Side-chain recognition between a nanobody and a DUF465 protein

The target is a DUF465 domain-containing protein from Roseovarius: MSQLPKEFYDEFPDHADQIKKLEAENPDFRAKALRYHELQRAAHRAEMDEEPQSQEADVEMMKERDTMRDELMRHIMI

The starting binder is a nanobody, numbered sequentially along its chain: QVQLVESGGGLVQAGGSLRLSCAASGSVFNIKFSGWYRQAPGKQRELVAAINSGGSTLYADSVKGRFTLSRDNAKNTVYLQMNSLKPEDTAVYYCNVALESDYWGQGTQVTVSS

Computed backbone of the complex, before any changes:
């Protein structure tokens, strides 16, 4: 059984048990959490100018990341 | 039907504090989630802070350590204490309550001047 990256748990430190439960029980949550992690890493690479992209692509990536984060936070809380 | 009444917004200097209130009335049984979103001009709305039926809270990284959400179940009211405010916190703040569907307040403006 795969686990979400440590960075994800570090972002929500008081909610580790709920995250583990959602990861096991809710495939949509796990998929969103993995997508969010991908977007976080892509945003970090763009910030470091390691994989340059257009400004339009960077803006859309960050919007998607922020949307995923808000949806994940709502899942964790309900 | 559920009605949400927001209060507490306004203009404040950077480093200052405000306390937002959101009172829910009507058929407010089985609230699953109560919280605050905010939307700055030209930006998408973002979740700021939330509290669930069990009393667990969660905050956006940008506000952790500065904002505190609390709840008075007897009054069906949630409070957002906002300390160490920054110009970046300027936005319309919306109360949200999740029951059988999502209910939203009208929004209250928070403006933080430098």
């Amino acid at each position: 059984m795969s686990q979400l990256p440590k960075e994800f748990y570090d972002e929500f430190p008081d909610h580790a048990d709920q995250i583990k439960k959602l990861e096991a029980e809710n495939p949509d949550f796990r998929a969103k959490a993995l997508r969010y992690h991908e977007l976080q890493r892509a945003a970090h690479r763009a910030e470091m100018d390691e994989e340059p992209q257009s400004q339009e692509a960077d803006v859309e990536m960050m919007k998607e990341r922020d949307t995923m984060r808000d949806e994940l936070m709502r899942h964790i809380m309900i | 039907q559920v009605q949400l009444v927001e209060s507490g917004g306004g203009l404040v200097q950077a480093g200052g504090s405000l306390r937002l209130s959101c009172a829910a009335s009507g058929s407010v049984f089985n609230i699953k989630f109560s919280g605050w979103y905010r939307q700055a001009p030209g930006k998408q709305r973002e979740l700021v802070a939330a509290i669930n039926s069990g009393g667990s809270t969660l905050y956006a990284d940008s506000v952790k350590g500065r904002f505190t959400l609390s709840r008075d179940n007897a009054k069906n009211t949630v409070y957002l204490q906002m300390n160490s405010l920054k110009p970046e916190d300027t936005a319309v703040y919306y109360c949200n309550v999740a029951l059988e569907s999502d209910y939203w307040g009208q929004g209250t403006q928070v403006t933080v001047s430098s």

Every structure and binding outcome described here is a computational prediction, and none has been measured.

The first candidate models D102->W in the binder's CDR3 loop, and the substitution appears to impair binding. In the starting design, D102 forms a salt bridge with R74, which projects from a helix of the target. Tryptophan removes the negative charge and adds a bulky ring, and the variant has no reliable placement on the target. The starting design remains the running best.

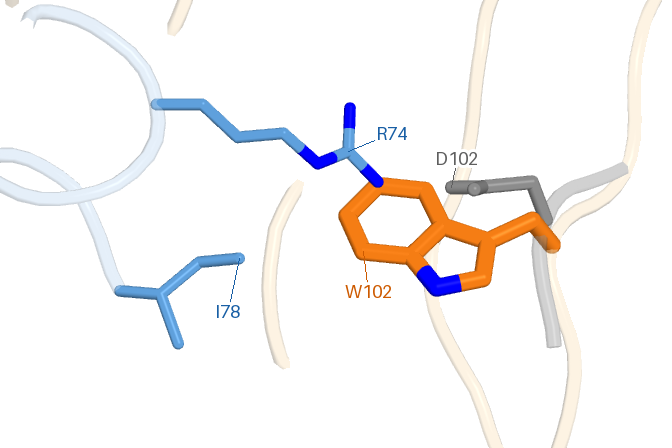
D102->W laid onto the earlier design's pose, with the old side chain in gray, the new one in orange and target residues R74 and I78 in blue. Dashes in these pictures mark polar contacts in a single prediction; the description keeps to bonds found in a majority of the models.

In the K32->F variant, the predicted interaction with the target is weakened. Binder K32, in CDR1, only grazes target M77, yet with phenylalanine there the complex becomes uncertain. So slight a contact does not explain the loss, and lysine stays.

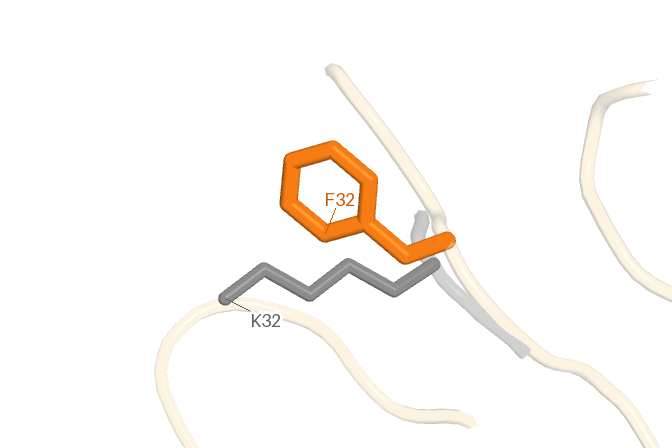
K32->F laid onto the earlier design's pose, with no target residue near enough to draw.

When F33->Y, S34->R and D102->E are modeled together, the complex is destabilized. Binder F33, in CDR1, lies against target R74, M77 and I78, while its neighbor S34 has no lasting contact. The substitutions add a hydroxyl at a largely nonpolar patch, introduce a positive charge and lengthen the acid that pairs with R74. Any of these could be why no dependable arrangement emerges, and none is kept.

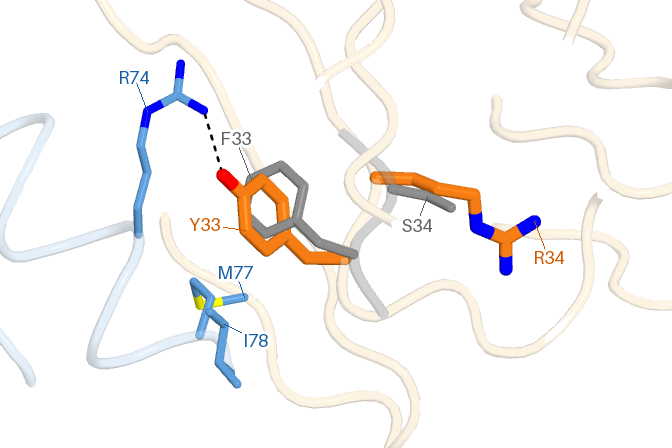
F33->Y and S34->R with target residues R74, M77 and I78.

In terms of predicted binding, D102->T is a step backward from the running best. Threonine is close to aspartate in size and can form hydrogen bonds, but it cannot make a salt bridge with target R74. The binder's position is again unresolved, which suggests that bulk was not tryptophan's only difficulty.

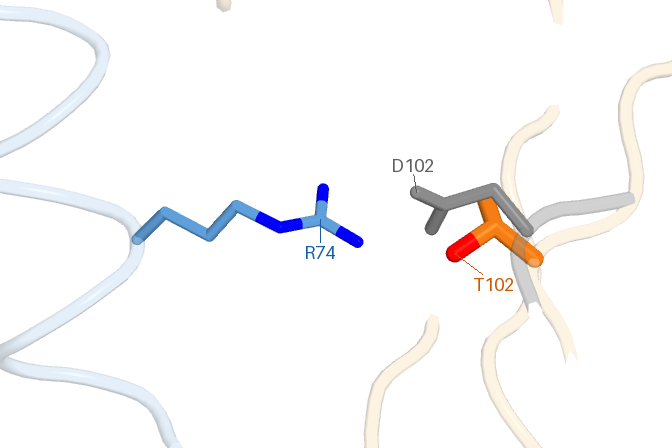
D102->T laid onto the earlier design's pose, with target residue R74.

If the binder is given F33->P, L58->F and D102->E, it is expected to bind the target worse. Binder L58, in CDR2, rests among target F12 and H15 from a loop and M73, I76 and M77 from the helix. A rigid ring may fit poorly there, and proline may distort CDR1, but the variant yields no trustworthy complex to inspect. Glutamate at 102 again comes with other changes, so its own effect is unknown.

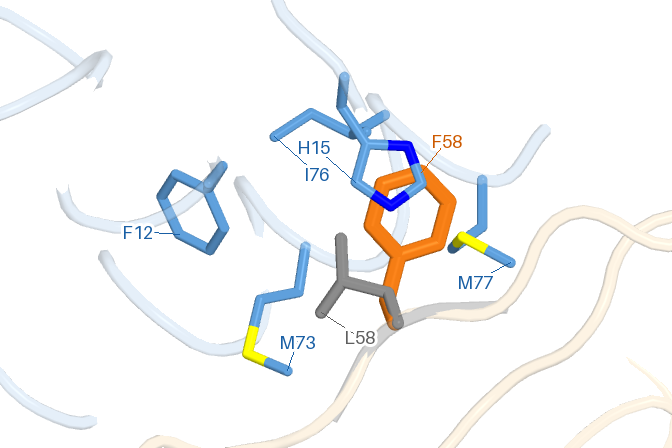
L58->F laid onto the earlier design's pose, with target residues F12, H15, M73, I76 and M77.

What is modeled next is D102->S, and it appears to impair binding. Serine is too small to make crowding a likely cause, yet the binder still finds no settled position. Large, medium and small neutral replacements have all fared worse, so the likeliest explanation is the loss of the charge opposite target R74.

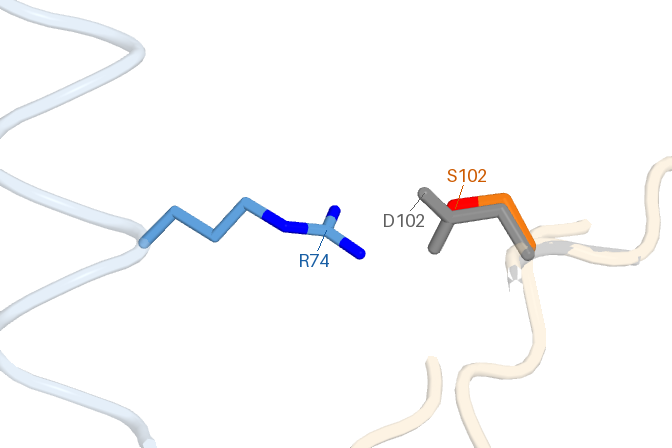
D102->S laid onto the earlier design's pose, beside target residue R74.

In the F33->S variant, the computed interaction is weakened. Phenylalanine offers a broad nonpolar face to target R74, M77 and I78, whereas the serine variant cannot be placed with confidence. A short polar side chain probably leaves this patch uncovered.

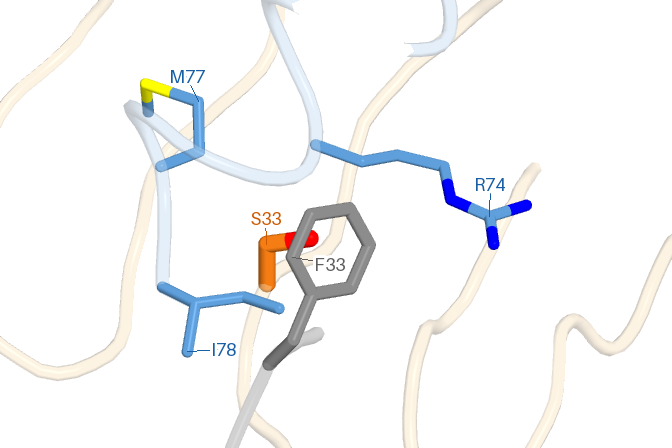
F33->S with target residues R74, M77 and I78.

When A50->I is modeled, the complex is stabilized. Alanine at this CDR2 position reaches only target M77, while isoleucine keeps that contact and extends to R74. The larger aliphatic group plausibly fills space against the helix that a methyl group leaves open. This candidate becomes the running best.

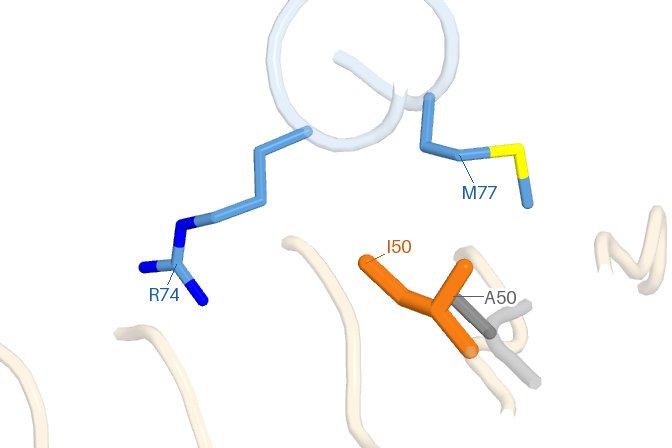
A50->I with target residues R74 and M77.

For predicted binding, S101->A is neither a gain nor a loss relative to the running best. Although this CDR3 position adjoins the binder's D102, neither serine nor alanine makes a persistent contact with the target. The hydroxyl seems dispensable, but the substitution is not carried forward.

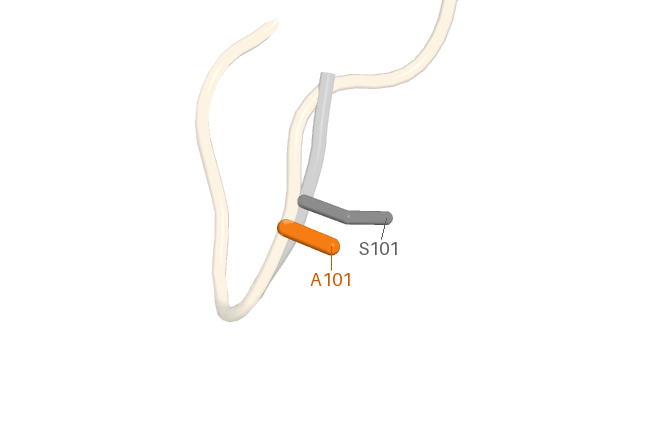
S101->A, with no target residue near enough to draw.

Given I50->F, I51->L and S56->W, all in CDR2, the binder is expected to bind far worse. In the running best, I50 presses against target R74 and M77, I51 brushes M77, and S56 lightly touches H15 and M77. The variant has no well-defined binding geometry. The new aromatic rings may crowd the interface, though their effects cannot be separated from each other or from the change at 51.

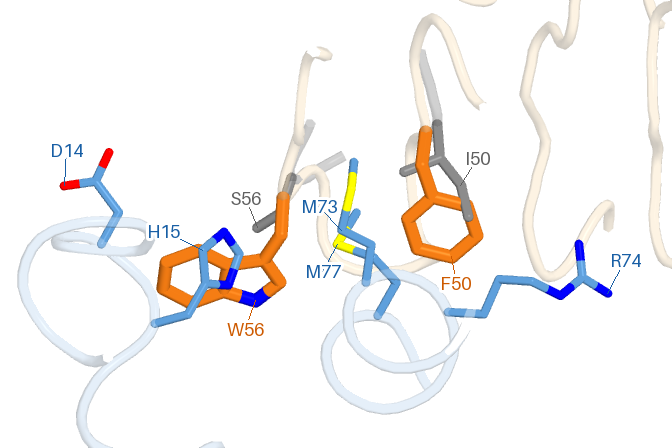
I50->F and S56->W laid onto the earlier design's pose, with target residues D14, H15, M73, R74 and M77.

The next model combines F33->W, S56->T and L58->V, and it appears to impair binding severely. Tryptophan enlarges the side chain facing target R74, M77 and I78, valine shortens the one facing F12, H15, M73 and M77, and threonine adds a methyl group at a marginal contact. No reliable complex results. Too much volume at one site and too little at another is a possible reading, but no single substitution can be blamed.

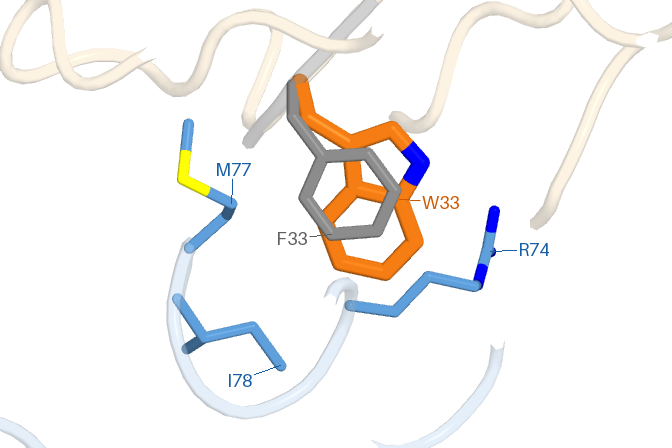
F33->W laid onto the earlier design's pose, with target residues R74, M77 and I78.

In the I50->V variant, the predicted interaction is weakened, and the binder's placement becomes doubtful. Valine keeps the branching of isoleucine but is one carbon smaller. Since alanine also does less well here, the extra reach of isoleucine toward target R74 and M77 seems to matter.

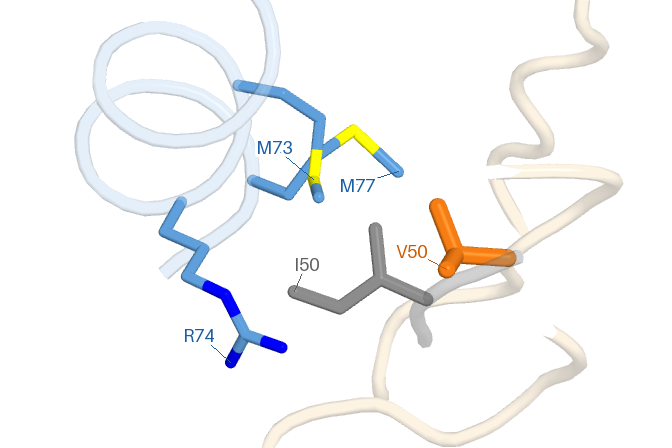
I50->V with target residues M73, R74 and M77.

When Y59->E is modeled, the complex is greatly destabilized. Binder Y59, in CDR2, makes only glancing contact with target M73, which hardly accounts for the lack of any convincing arrangement with glutamate. A charge may be unwelcome beside this nonpolar surface, or the tyrosine may support the binder's own structure.

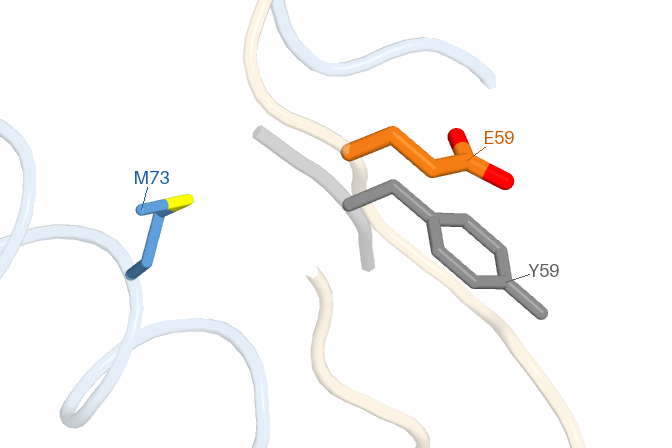
Y59->E with target residue M73.

In terms of computed binding, L58->M is an improvement over the running best. Leucine there contacts target F12, H15, M73 and M77. Methionine retains these and recovers I76, which leucine reaches in the starting design but not in the running best. Its longer, flexible chain probably follows the surface between loop and helix more closely. The gain comes even though binder K64 now lies near the like charge of target R69, and M58 joins I50 in the new running best.

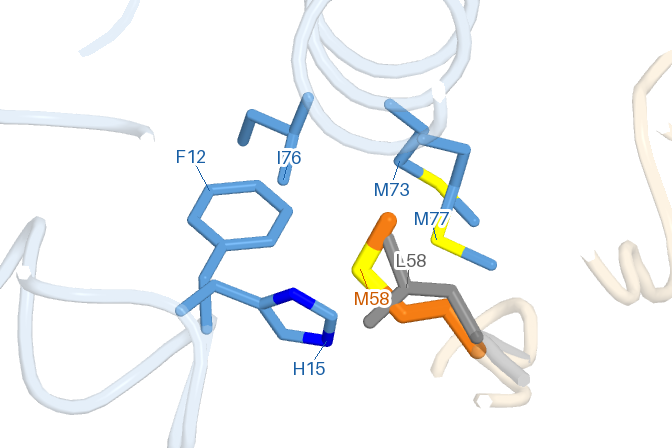
L58->M with target residues F12, H15, M73, I76 and M77.

If the binder is given N30->G, it is predicted to bind about as well as before. Neither residue at this CDR1 position engages the target steadily. Elsewhere, a hydrogen bond between binder Q44 and target T67 disappears without evident cost. The running best keeps N30.

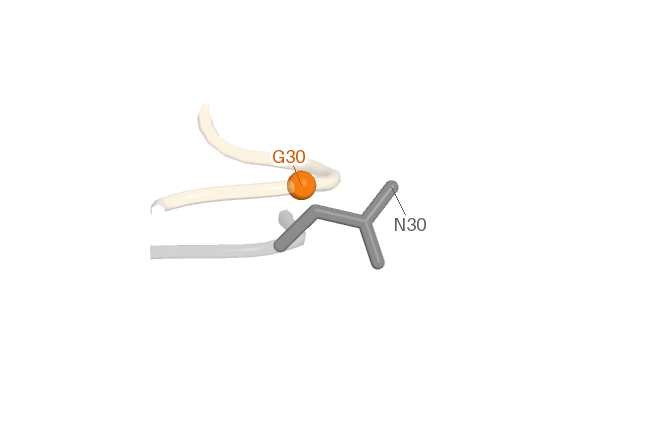
N30->G, with no target residue near enough to draw.

What is modeled in this case is F33->L with A98->V and L99->K, and the combination appears to enhance binding greatly. Leucine covers target R74, M77 and I78 as phenylalanine did, so an aromatic ring is not essential in this setting. In CDR3, V98 just reaches R74 and I78, where alanine had no regular contact, while position 99 has none before or after. Binder I50 also trades its contact with target R74 for one with M73. A closer overall fit against the helix is plausible, but the credit belongs to the set, and all three substitutions pass into the running best.

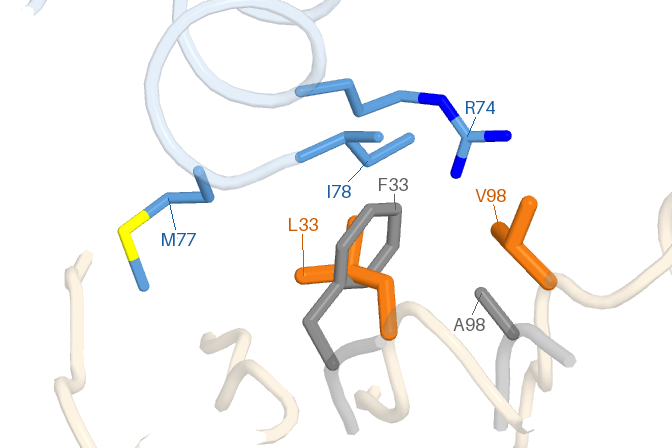
F33->L and A98->V with target residues R74, M77 and I78.

In the V98->N variant, the modeled interaction is sharply weakened. Asparagine is similar to valine in size but polar, and it loses the light contact with target R74 and I78. The penalty is larger than that contact would suggest, so valine may also shape CDR3 or shield the neighboring interface from water. This supports keeping V98, without showing that it alone produced the preceding gain.

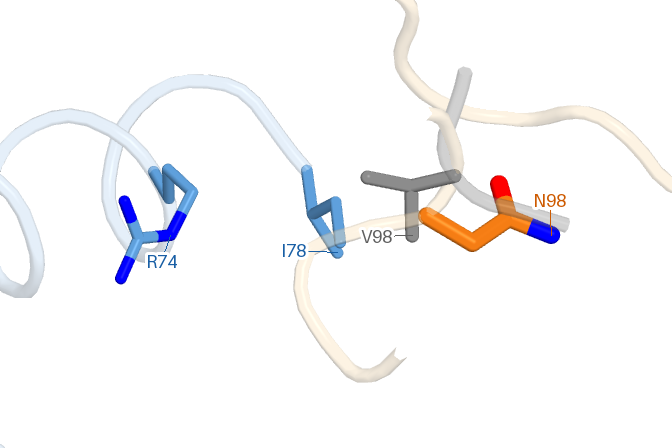
V98->N with target residues R74 and I78.

When N52->I is modeled, the complex is strongly destabilized. Binder N52, in CDR2, both leans on target M77 and forms a hydrogen bond to its backbone. An isoleucine side chain cannot make that bond, and the variant has no credible placement. Even beside a nonpolar side chain, the target's backbone apparently needs a polar partner, although the different shape of isoleucine may also contribute.

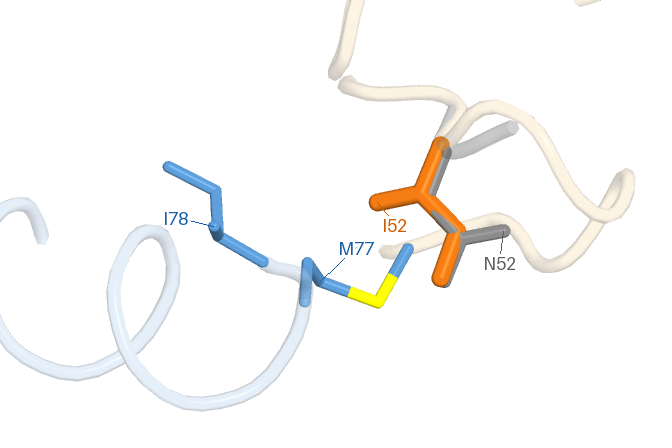
N52->I laid onto the earlier design's pose, with target residues M77 and I78.

The best design overall carries F33->L, A50->I, L58->M, A98->V and L99->K. Its interface is modeled with confidence, and it is predicted to bind far better than the starting design.

Its sequence is: QVQLVESGGGLVQAGGSLRLSCAASGSVFNIKLSGWYRQAPGKQRELVAIINSGGSTMYADSVKGRFTLSRDNAKNTVYLQMNSLKPEDTAVYYCNVVKESDYWGQGTQVTVSS

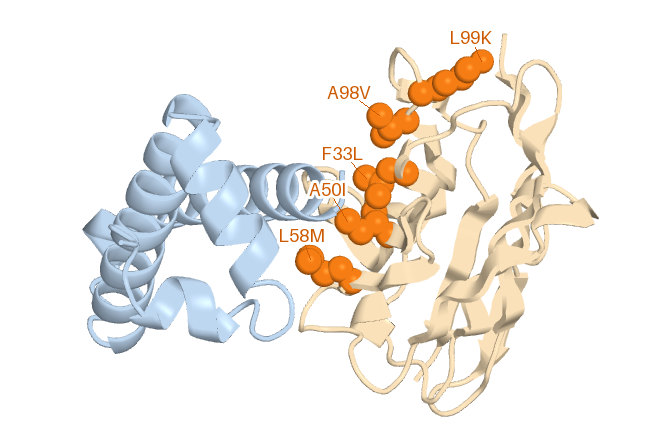
The whole final complex, with the target in pale blue, the binder in pale orange and the side chains that differ from the start as orange spheres.

Against this target, the predictions favor well-fitted aliphatic side chains over the stretch from M73 to I78. On the binder, that means isoleucine at 50 against target M73 and M77, and methionine at 58 spanning the helix and the loop residues F12 and H15. Leucine at 33 and valine at 98 are favored near target R74 and I78, as part of a set that includes lysine at 99.

The predictions also favor specific polar partners around this patch, chiefly aspartate at 102 for target R74 and asparagine at 52 for the backbone of M77. In the final model, binder Y37 and N96 form further hydrogen bonds to R74. The framework extends the interface along the helix, with binder Q44 bonding to target T67 and the backbone of K63, the backbone of binder L47 bonding to target D70, and binder D61 pairing with target R69. These supporting positions are untested by substitution.

The changes predicted to harm binding are a neutral residue at binder position 102, a small polar one at 33 or 98, a shorter one at 50, isoleucine at 52, phenylalanine at 32 and glutamate at 59. New or larger aromatic side chains at 33, 50, 56 and 58 also call for caution, though that evidence comes only from combined substitutions. What the predictions favor is close nonpolar packing that leaves the salt bridge to target R74 and the hydrogen bond to the M77 backbone intact.